Antibody Fv designs against a PRD domain-containing protein

An arginine projecting from a helix near the N-terminus marked the site on the target, a PRD domain-containing protein from Bacillota. It belonged to a mostly helical surface that mixed aliphatic side chains with polar and acidic ones. All structures and outcomes described here were computational predictions, and none was measured in an experiment.

Target sequence: MDDLLKQRLDILEESDQISPEIKIAVIDFAQEFEKKYALILTEENGSMLITHLAIALTRIKNGEEINAIDELVLDEVKQSKLYDELPKFYKRLEEQLSIKIPDSEKGFIAAHACTILSKLQNEGGEKGD

Starting Fv sequences: VH: QVQLVQSGAEVKKPGASVKVSCKASGYTNLNDWVNWMRQAPGQGLEWMGWILPIESITKYADKFQGRVTFTLDTSISTAYMELSRLRSDDTAVYYCARQENPLSADFYWGQGTLVTVSS VL: DVVMTQSPLSLPVTLGQPASISCRSSQSLLNSYGNTLLHWYLQKPGQSPQLLIYKVSNRYSGVPDRFSGSGSGTDFTLKISRVEAEDVGVYYCMQQLKPPFTFGQGTKLEIK

Folding the sequences together gives this model.
Amino acid sequence: MDDLLKQRLDILEESDQISPEIKIAVIDFAQEFEKKYALILTEENGSMLITHLAIALTRIKNGEEINAIDELVLDEVKQSKLYDELPKFYKRLEEQLSIKIPDSEKGFIAAHACTILSKLQNEGGEKGD
Amino acid sequence: QVQLVQSGAEVKKPGASVKVSCKASGYTNLNDWVNWMRQAPGQGLEWMGWILPIESITKYADKFQGRVTFTLDTSISTAYMELSRLRSDDTAVYYCARQENPLSADFYWGQGTLVTVSS
Amino acid sequence: DVVMTQSPLSLPVTLGQPASISCRSSQSLLNSYGNTLLHWYLQKPGQSPQLLIYKVSNRYSGVPDRFSGSGSGTDFTLKISRVEAEDVGVYYCMQQLKPPFTFGQGTKLEIK
Repeated sequence: MDDLLKQRLDILEESDQISPEIKIAVIDFAQEFEKKYALILTEENGSMLITHLAIALTRIKNGEEINAIDELVLDEVKQSKLYDELPKFYKRLEEQLSIKIPDSEKGFIAAHACTILSKLQNEGGEKGD
Repeated sequence: QVQLVQSGAEVKKPGASVKVSCKASGYTNLNDWVNWMRQAPGQGLEWMGWILPIESITKYADKFQGRVTFTLDTSISTAYMELSRLRSDDTAVYYCARQENPLSADFYWGQGTLVTVSS
Repeated sequence: DVVMTQSPLSLPVTLGQPASISCRSSQSLLNSYGNTLLHWYLQKPGQSPQLLIYKVSNRYSGVPDRFSGSGSGTDFTLKISRVEAEDVGVYYCMQQLKPPFTFGQGTKLEIK
């Protein structure tokens, strides 16, 4: 994660929007995501994923629920290779935070993650890797 | 280049509410914090709070907690500040201000909206 | 909340003379990345605030080099080496370390 993206999490923590435990879990998620897909999450590309994940994990910890993502959007996300790889990330978060991530949250997290990978991997491939 | 255009001056009676709009023109990115500030006549600047477009997360300064509400309409790139139960000491110029990134010291300020609270 | 205290609140200065404004924070403004998140703004009459100095000592683009910032920890200073007529207005320090973001009370600079 770049410094601006880390500082975004610091602001969320300092404003009591997330706990220190949630901040650590999001940072760990980001590091594993970066390692798996050989990319760097930045404020520009990752602010939506990182902010959404931090707030989603806080909602789950507090027992709060949300409406599920649009089914058409979810169907599109399910066609991504990333979608089949996300359960390992969810399991790690669930173990770290002693939570169960509901399907309603998984849909939104997957949508954000797929968008990032589609953009960055296409841009990396286009530059002649 | 982002410009912020605020709604016009308002005159209110004590106990009323006011809703100030702040419309971004040019680039319509709403991922940045939208801050609200005010300045009473002859007084200093006071930060009222912010709204983060992602998840519509708000932080209000304690002084305004329970009286102020920030909202967004992303379809028209407009932020709103509503202050209720107005008192004469709420007479001020109200500003919205945006940043290019979460730690930029360079705010893009709206032109200000004078709210006068008088009987 | 982080309290920002400015001194003086009124600063009459003879044209061409130096001016100095003090700002003190109730706690360190150093973040974990080694940046001190203290900024200086000028609000000219009838205008919105404009950035002069960010992160203690960095002049914003277009700000004359007669403006300088210094300090560390909780004590900060804005200096104007030679005051010009266009420098009239109210100067604010502001902390951006953590919400609520807070301003000093302001220092009104006037030409004698």

Binder residues carry the prefix H: or L: for the heavy or light chain, and target residues have no prefix. Numbering is sequential along each chain and follows no antibody scheme.

In the starting model, that arginine, R8, lay with I11 against H:W33 of CDR-H1. CDR-H2 covered S15, Q17, M48, T51 and I55, while its H:E55 formed a hydrogen bond to H52 and a salt bridge with R59. CDR-H3 met L4, Q7 and E43, and the light chain reached K6, Q7, D10 and E14. Each design was built from and compared with the incumbent, the best design up to that point.

1. H:I57Y, H:K59V and L:Y33E together were far inferior by the score to the starting Fv, which remained the incumbent. H:I57 had rested on Q17 and I55, H:K59 on S15, and L:Y33 on K6 and Q7 with a hydrogen bond to D10. The new design could not be placed reliably on the target. A glutamate facing D10 may have been repelled, although either heavy-chain replacement could also have contributed.

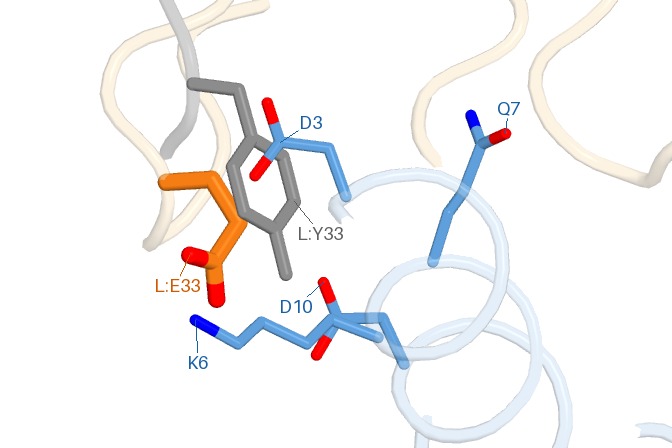
L:Y33E beside D3, K6, Q7 and D10, with the old side chain in gray, the new one in orange and target residues in blue. These views use one predicted model apiece and draw its polar contacts as dashes; the text goes by what most predictions agree on, which may be fewer bonds.

2. The pairing of H:T58S with H:P102K was far inferior by the score and was dropped. H:T58 had hydrogen-bonded to Q17 through the backbone, and H:P102 had leaned on E43. Serine could in principle keep such a bond, so losing a rigid proline from CDR-H3 seemed the likelier cause, but there was no trustworthy model of the complex to confirm it.

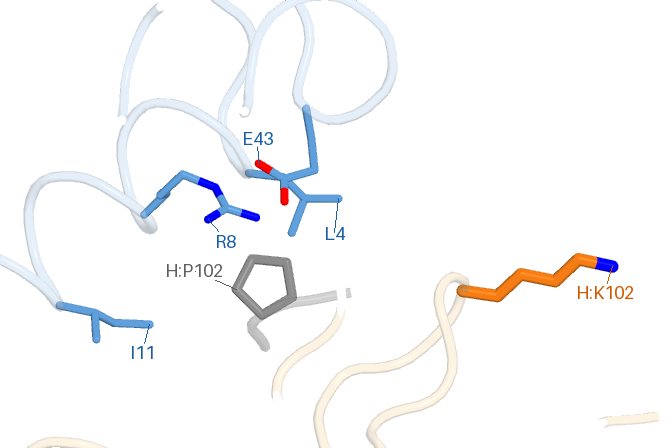
H:P102K laid onto the earlier design's pose, with target L4, R8, I11 and E43.

3. Three aspartates, H:L103D, L:S32D and L:Y33D, gave a design far inferior by the score, and none was kept. H:L103 had covered L4 and Q7, while L:S32 had grazed D10 and L:Y33 had hydrogen-bonded to it. No dependable binding geometry emerged. Two carboxylates near D10 plausibly caused repulsion, and the third put a charge where leucine had met a hydrophobic side chain.

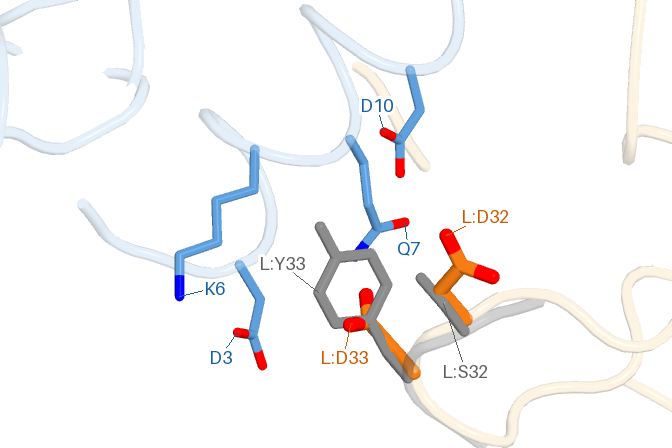
L:Y33D and L:S32D superimposed on the earlier pose, with target D3, K6, Q7 and D10.

4. With H:L52W and H:L103Y, the design was far inferior by the score, leaving the incumbent in place. H:L52 had only brushed R8, L12 and T51, whereas H:L103 had sat against L4 and Q7. The aromatic rings may have needed more room than these leucine positions offered, though the prediction was too uncertain to show their contacts.

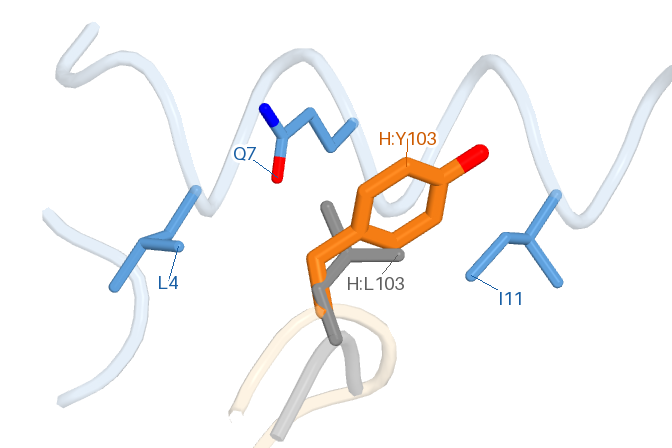
H:L103Y with target L4, Q7 and I11.

5. H:L30E and H:N31S, both in CDR-H1, were superior by the score and were carried forward. H:N31 had scarcely reached R8, but H:S31 made a backbone hydrogen bond to it, hydrogen-bonded to S47 and nestled against S47 and M48. H:E30 also met M48, where the leucine had made no lasting contact, and L:N31 gained a hydrogen bond to Q7. The shorter serine may have let the loop settle closer, though the two replacements were not tested separately.

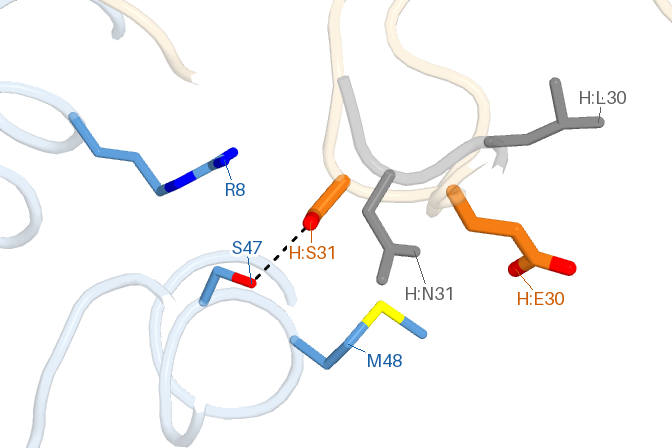
H:N31S and H:L30E with target R8, S47 and M48.

6. A design combining H:P102N, L:Y33H and L:P99A was inferior by the score and was set aside. H:N102 kept the proline's contact with R8 but lost E43. L:H33 preserved the hydrogen bond to D10 while giving up D3, and L:A99 lost a faint contact with S15. The hydrogen bonds from H:T58 to Q17 and from L:N31 to Q7 also disappeared, suggesting a looser fit across several loops.

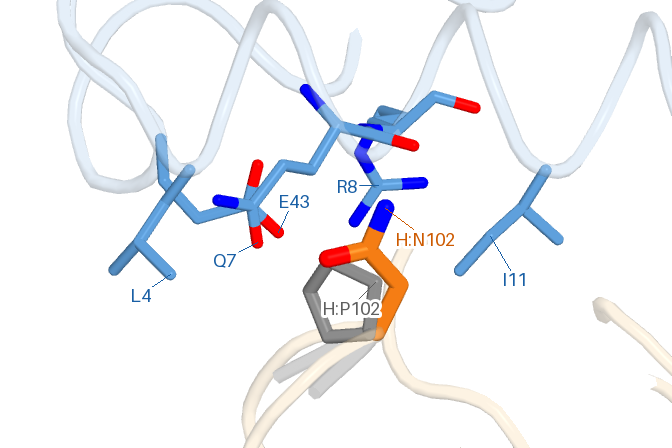
H:P102N with target L4, Q7, R8, I11 and E43.

7. H:W33F with H:L103N came out about level by the score, so the incumbent stood. The smaller ring of H:F33 held I11 but no longer reached R8 or L12. H:N103 gave up L4 and gained a hydrogen bond to Q7, while L:N31 lost its own bond to Q7 and H:E55 stopped resting against H52. The new polar contact may have offset some losses, or those contacts may have mattered little.

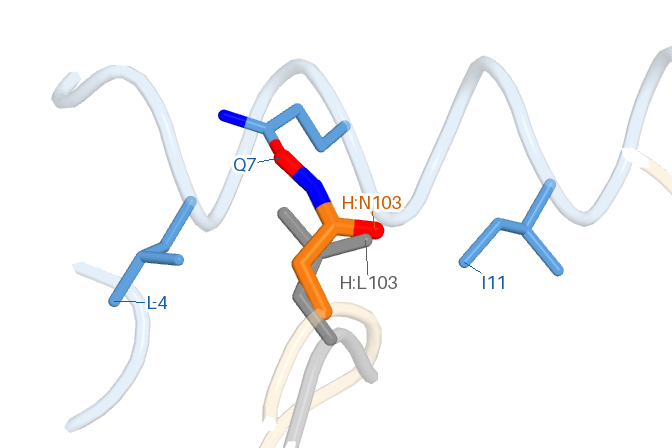
H:L103N with target L4, Q7 and I11.

8. The replacements H:I54S, L:P99L and L:F101Y proved superior by the score, and all three entered the incumbent. L:L99 lay against E14 and S15, where proline had only skimmed S15. H:S54 kept M48 but lost T51, H:E30 came away from M48, and L:Y101, like the phenylalanine before it, made no consistent target contact. The longer reach of leucine in CDR-L3 was the most visible gain, although its share of the improvement was not isolated.

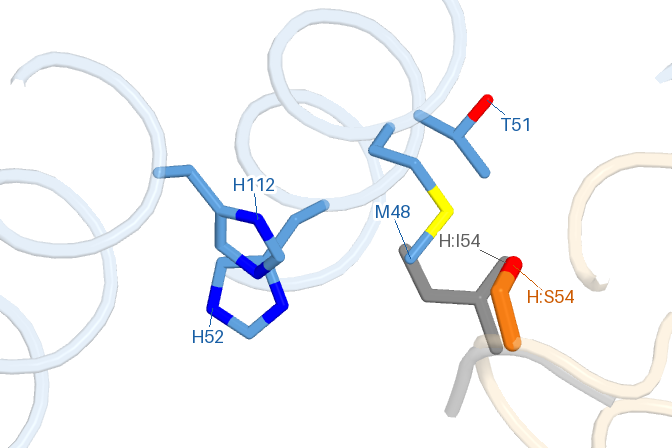
H:I54S with target M48, T51, H52 and H112.

9. Introducing H:S54G, H:K59R and L:Y33W made the design far inferior by the score, and it was discarded. In the incumbent, H:S54 had touched M48, H:K59 had touched S15, and L:Y33 had lain on D3 and Q7 while hydrogen-bonding to D10. The variant found no convincing position on the target. The bulk of tryptophan, its lack of a hydroxyl and a more flexible CDR-H2 were all possible causes.

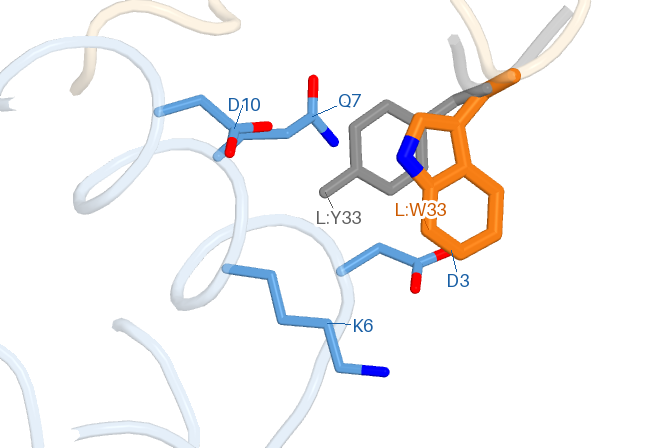
L:Y33W laid onto the earlier design's pose, with target D3, K6, Q7 and D10.

10. H:N101I, H:A105G and L:S32K yielded a design that was superior by the score and became the incumbent. L:K32 formed a salt bridge with D10, which the serine had not steadily engaged, despite coming near the like charge of K23. H:I101 kept L4 and released E43, while H:G105 stayed off the target. Nearby, H:L103 picked up I11 as H:P102 left R8 and I11. Both the charge pair and the hydrophobic match with L4 could have helped.

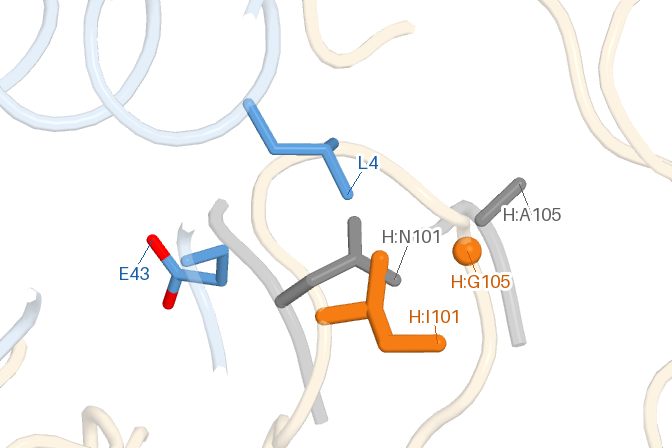
H:N101I and H:A105G with target L4 and E43.

11. H:W33F and L:N35D made little difference by the score and were not retained. Phenylalanine kept the tryptophan's contact with I11 and lost the one with R8, while L:D35 approached Q7 as marginally as asparagine had. This suggested that the ring's contact with R8 was dispensable.

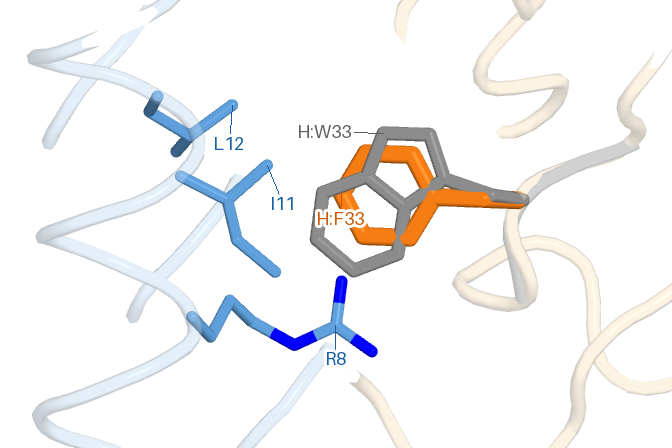
H:W33F with target R8, I11 and L12.

12. The design carrying H:W33Y, H:I57R and L:N35S was far inferior by the score and went no further. H:Y33 held I11 without R8, and L:S35 lost a marginal contact with Q7. H:R57 still lay on Q17 and I55 and added a salt bridge with E64. These contacts did not explain so large a decline, especially as the H:W33F designs had lost R8 at no evident cost.

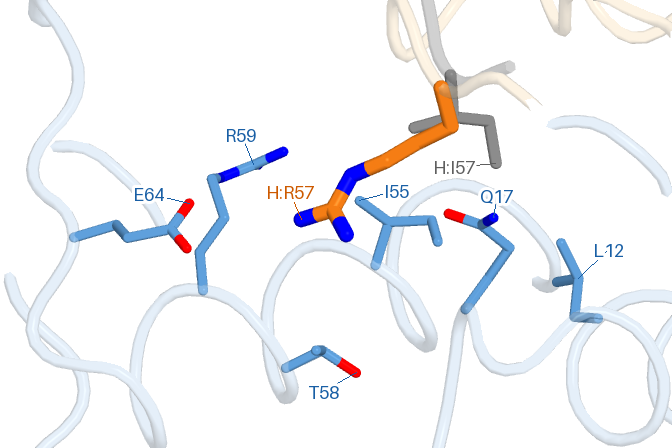
H:I57R with target residues including Q17, I55, R59 and E64.

13. Combined with L:L97I, H:W33F was roughly equal by the score to the incumbent, which stayed. H:F33 again contacted I11 but not R8, and L:I97 grazed E14 just as leucine had. Exchanging similar aliphatic side chains at the rim of the interface apparently changed little.

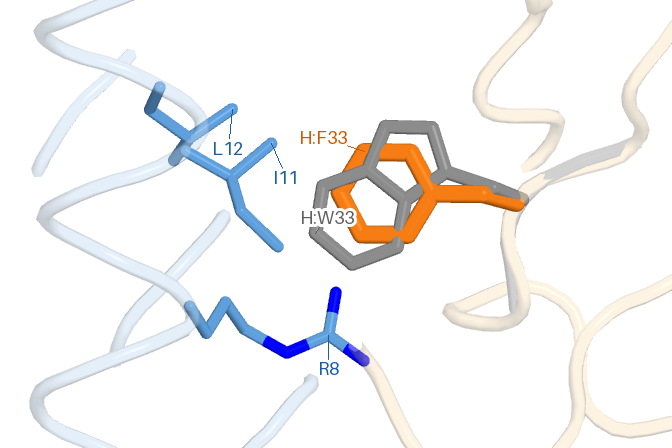
H:W33F beside R8, I11 and L12 of the target.

14. The trio H:W33F, H:S56R and L:L97I was also on a par with the incumbent by the score and was not adopted. H:F33 and L:I97 behaved as in design 13, and neither H:S56 nor H:R56 engaged the target steadily. Since H:S56R was the only difference between those two designs, the added charge seemed to be tolerated without benefit.

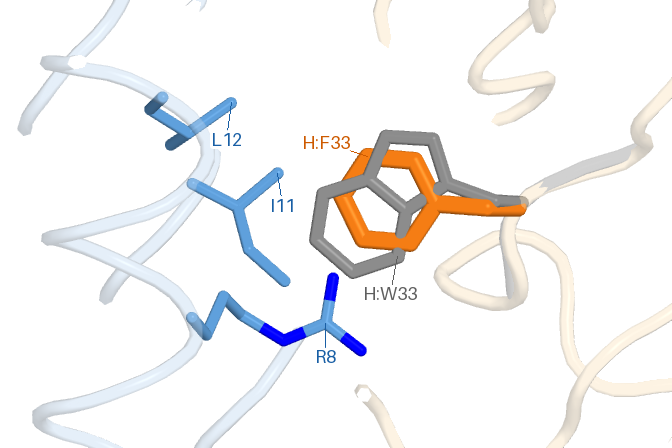
Target R8, I11 and L12 around the H:W33F replacement.

15. H:L52F, H:P102Q and L:N35D were together far inferior by the score and were rejected. H:F52 pressed on L12, which leucine had only brushed, H:Q102 met L4 instead of E43, and L:D35 drifted from Q7. H:I101 gained R8, I11 and E43, but H:S31 lost its hydrogen bond to S47 and its fit against S47 and M48. Because L:N35D had been tolerated in design 11, the heavy-chain replacements were the likelier cause, perhaps by displacing CDR-H1.

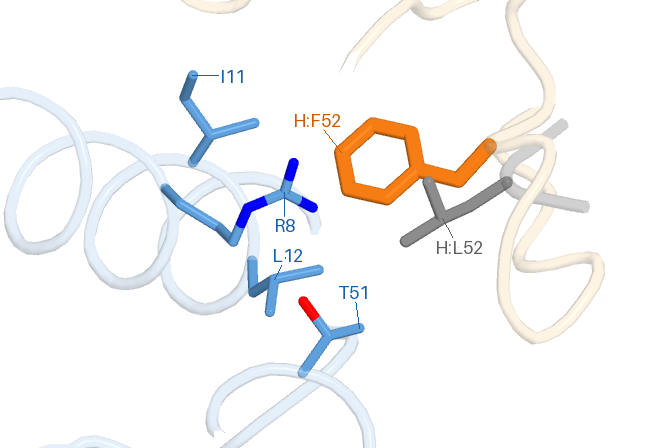
H:L52F with target R8, I11, L12 and T51.

16. With H:I57T, H:P102M and L:N31E, the result was inferior by the score, and the incumbent was kept. H:T57 exchanged close contact with Q17 and I55 for a hydrogen bond to Q17. H:M102 reached L4, Q7 and R8 in place of E43, and L:E31 preserved the hydrogen bond to Q7. H:K59 gained a salt bridge with D16, but H:W50 left S15, H:I101 left L4, L:L99 left E14, and H:D32 approached the like charge of E43. The scattered losses appeared to outweigh the gains.

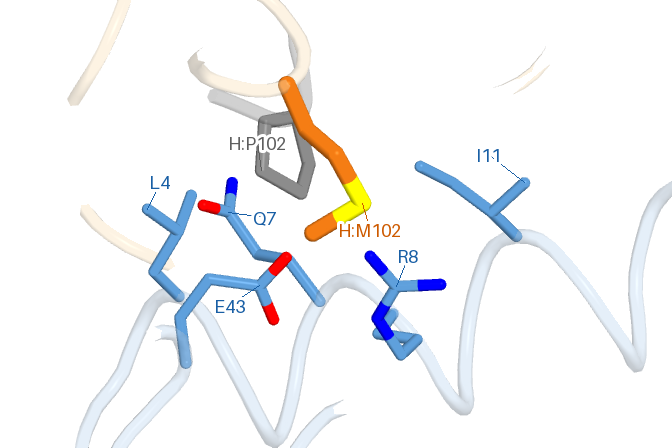
H:P102M with target L4, Q7, R8, I11 and E43.

17. H:D106L and H:F107V left the design essentially unchanged by the score and were not carried forward. Neither CDR-H3 position made lasting contact with the target before or after replacement, which was consistent with that result. H:D32 again came near E43, suggesting that this approach of like charges cost little in itself.

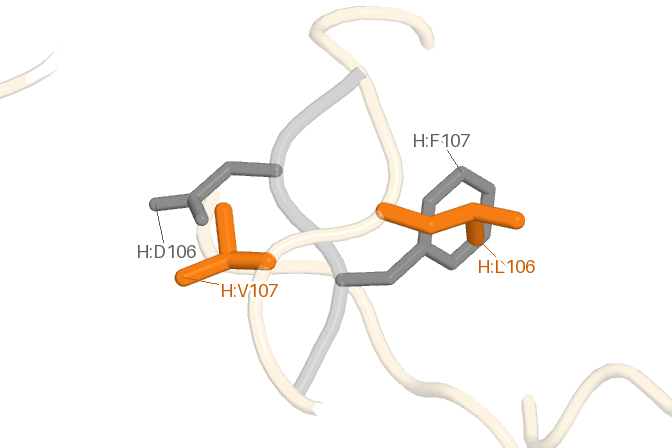
H:D106L and H:F107V, with the old binder laid onto the new pose and no target residue near enough to draw.

The best design overall was design 10, which was far superior by the score to the starting Fv and had a confidently predicted interface. It carried H:L30E, H:N31S, H:I54S, H:N101I, H:A105G, L:S32K, L:P99L and L:F101Y.

Final Fv sequences: VH: QVQLVQSGAEVKKPGASVKVSCKASGYTNESDWVNWMRQAPGQGLEWMGWILPSESITKYADKFQGRVTFTLDTSISTAYMELSRLRSDDTAVYYCARQEIPLSGDFYWGQGTLVTVSS VL: DVVMTQSPLSLPVTLGQPASISCRSSQSLLNKYGNTLLHWYLQKPGQSPQLLIYKVSNRYSGVPDRFSGSGSGTDFTLKISRVEAEDVGVYYCMQQLKLPYTFGQGTKLEIK

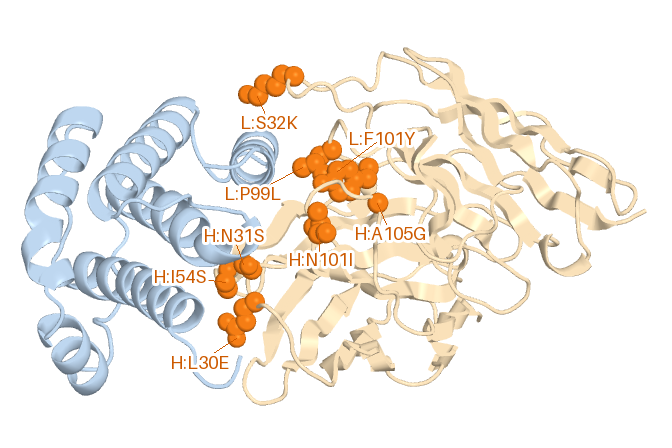
The whole final complex, with the target in pale blue, the binder in pale orange and side chains that differ from the start as orange spheres.

The predictions favored hydrophobic cover along the target's first helix, supplied by H:I101 on L4 and by H:W33, H:W50 and H:L103 on I11, with L:L99 against E14 and S15. Phenylalanine served about as well as H:W33. Around this patch they favored matched polar groups: a small hydroxyl-bearing H:S31 at R8, S47 and M48, L:N31 at Q7, and both L:Y33 and the positive L:K32 at D10. In CDR-H2, the favored arrangement had an aliphatic H:I57 on Q17 and I55, a backbone hydrogen bond from H:T58 to Q17, and the acidic H:E55, which was never varied, at H52 and R59.

The predictions disfavored every design that replaced L:Y33, H:P102, H:I57 or H:K59, as well as those with an aromatic ring in place of H:L52. Aspartate and tyrosine in place of H:L103 also appeared only in far inferior designs, whereas asparagine was tolerated. All of these replacements came in combinations, so the cautions were inferred from patterns. Overall, the predictions favored adding contacts while preserving the existing fit, and a new salt bridge did not by itself ensure a superior design.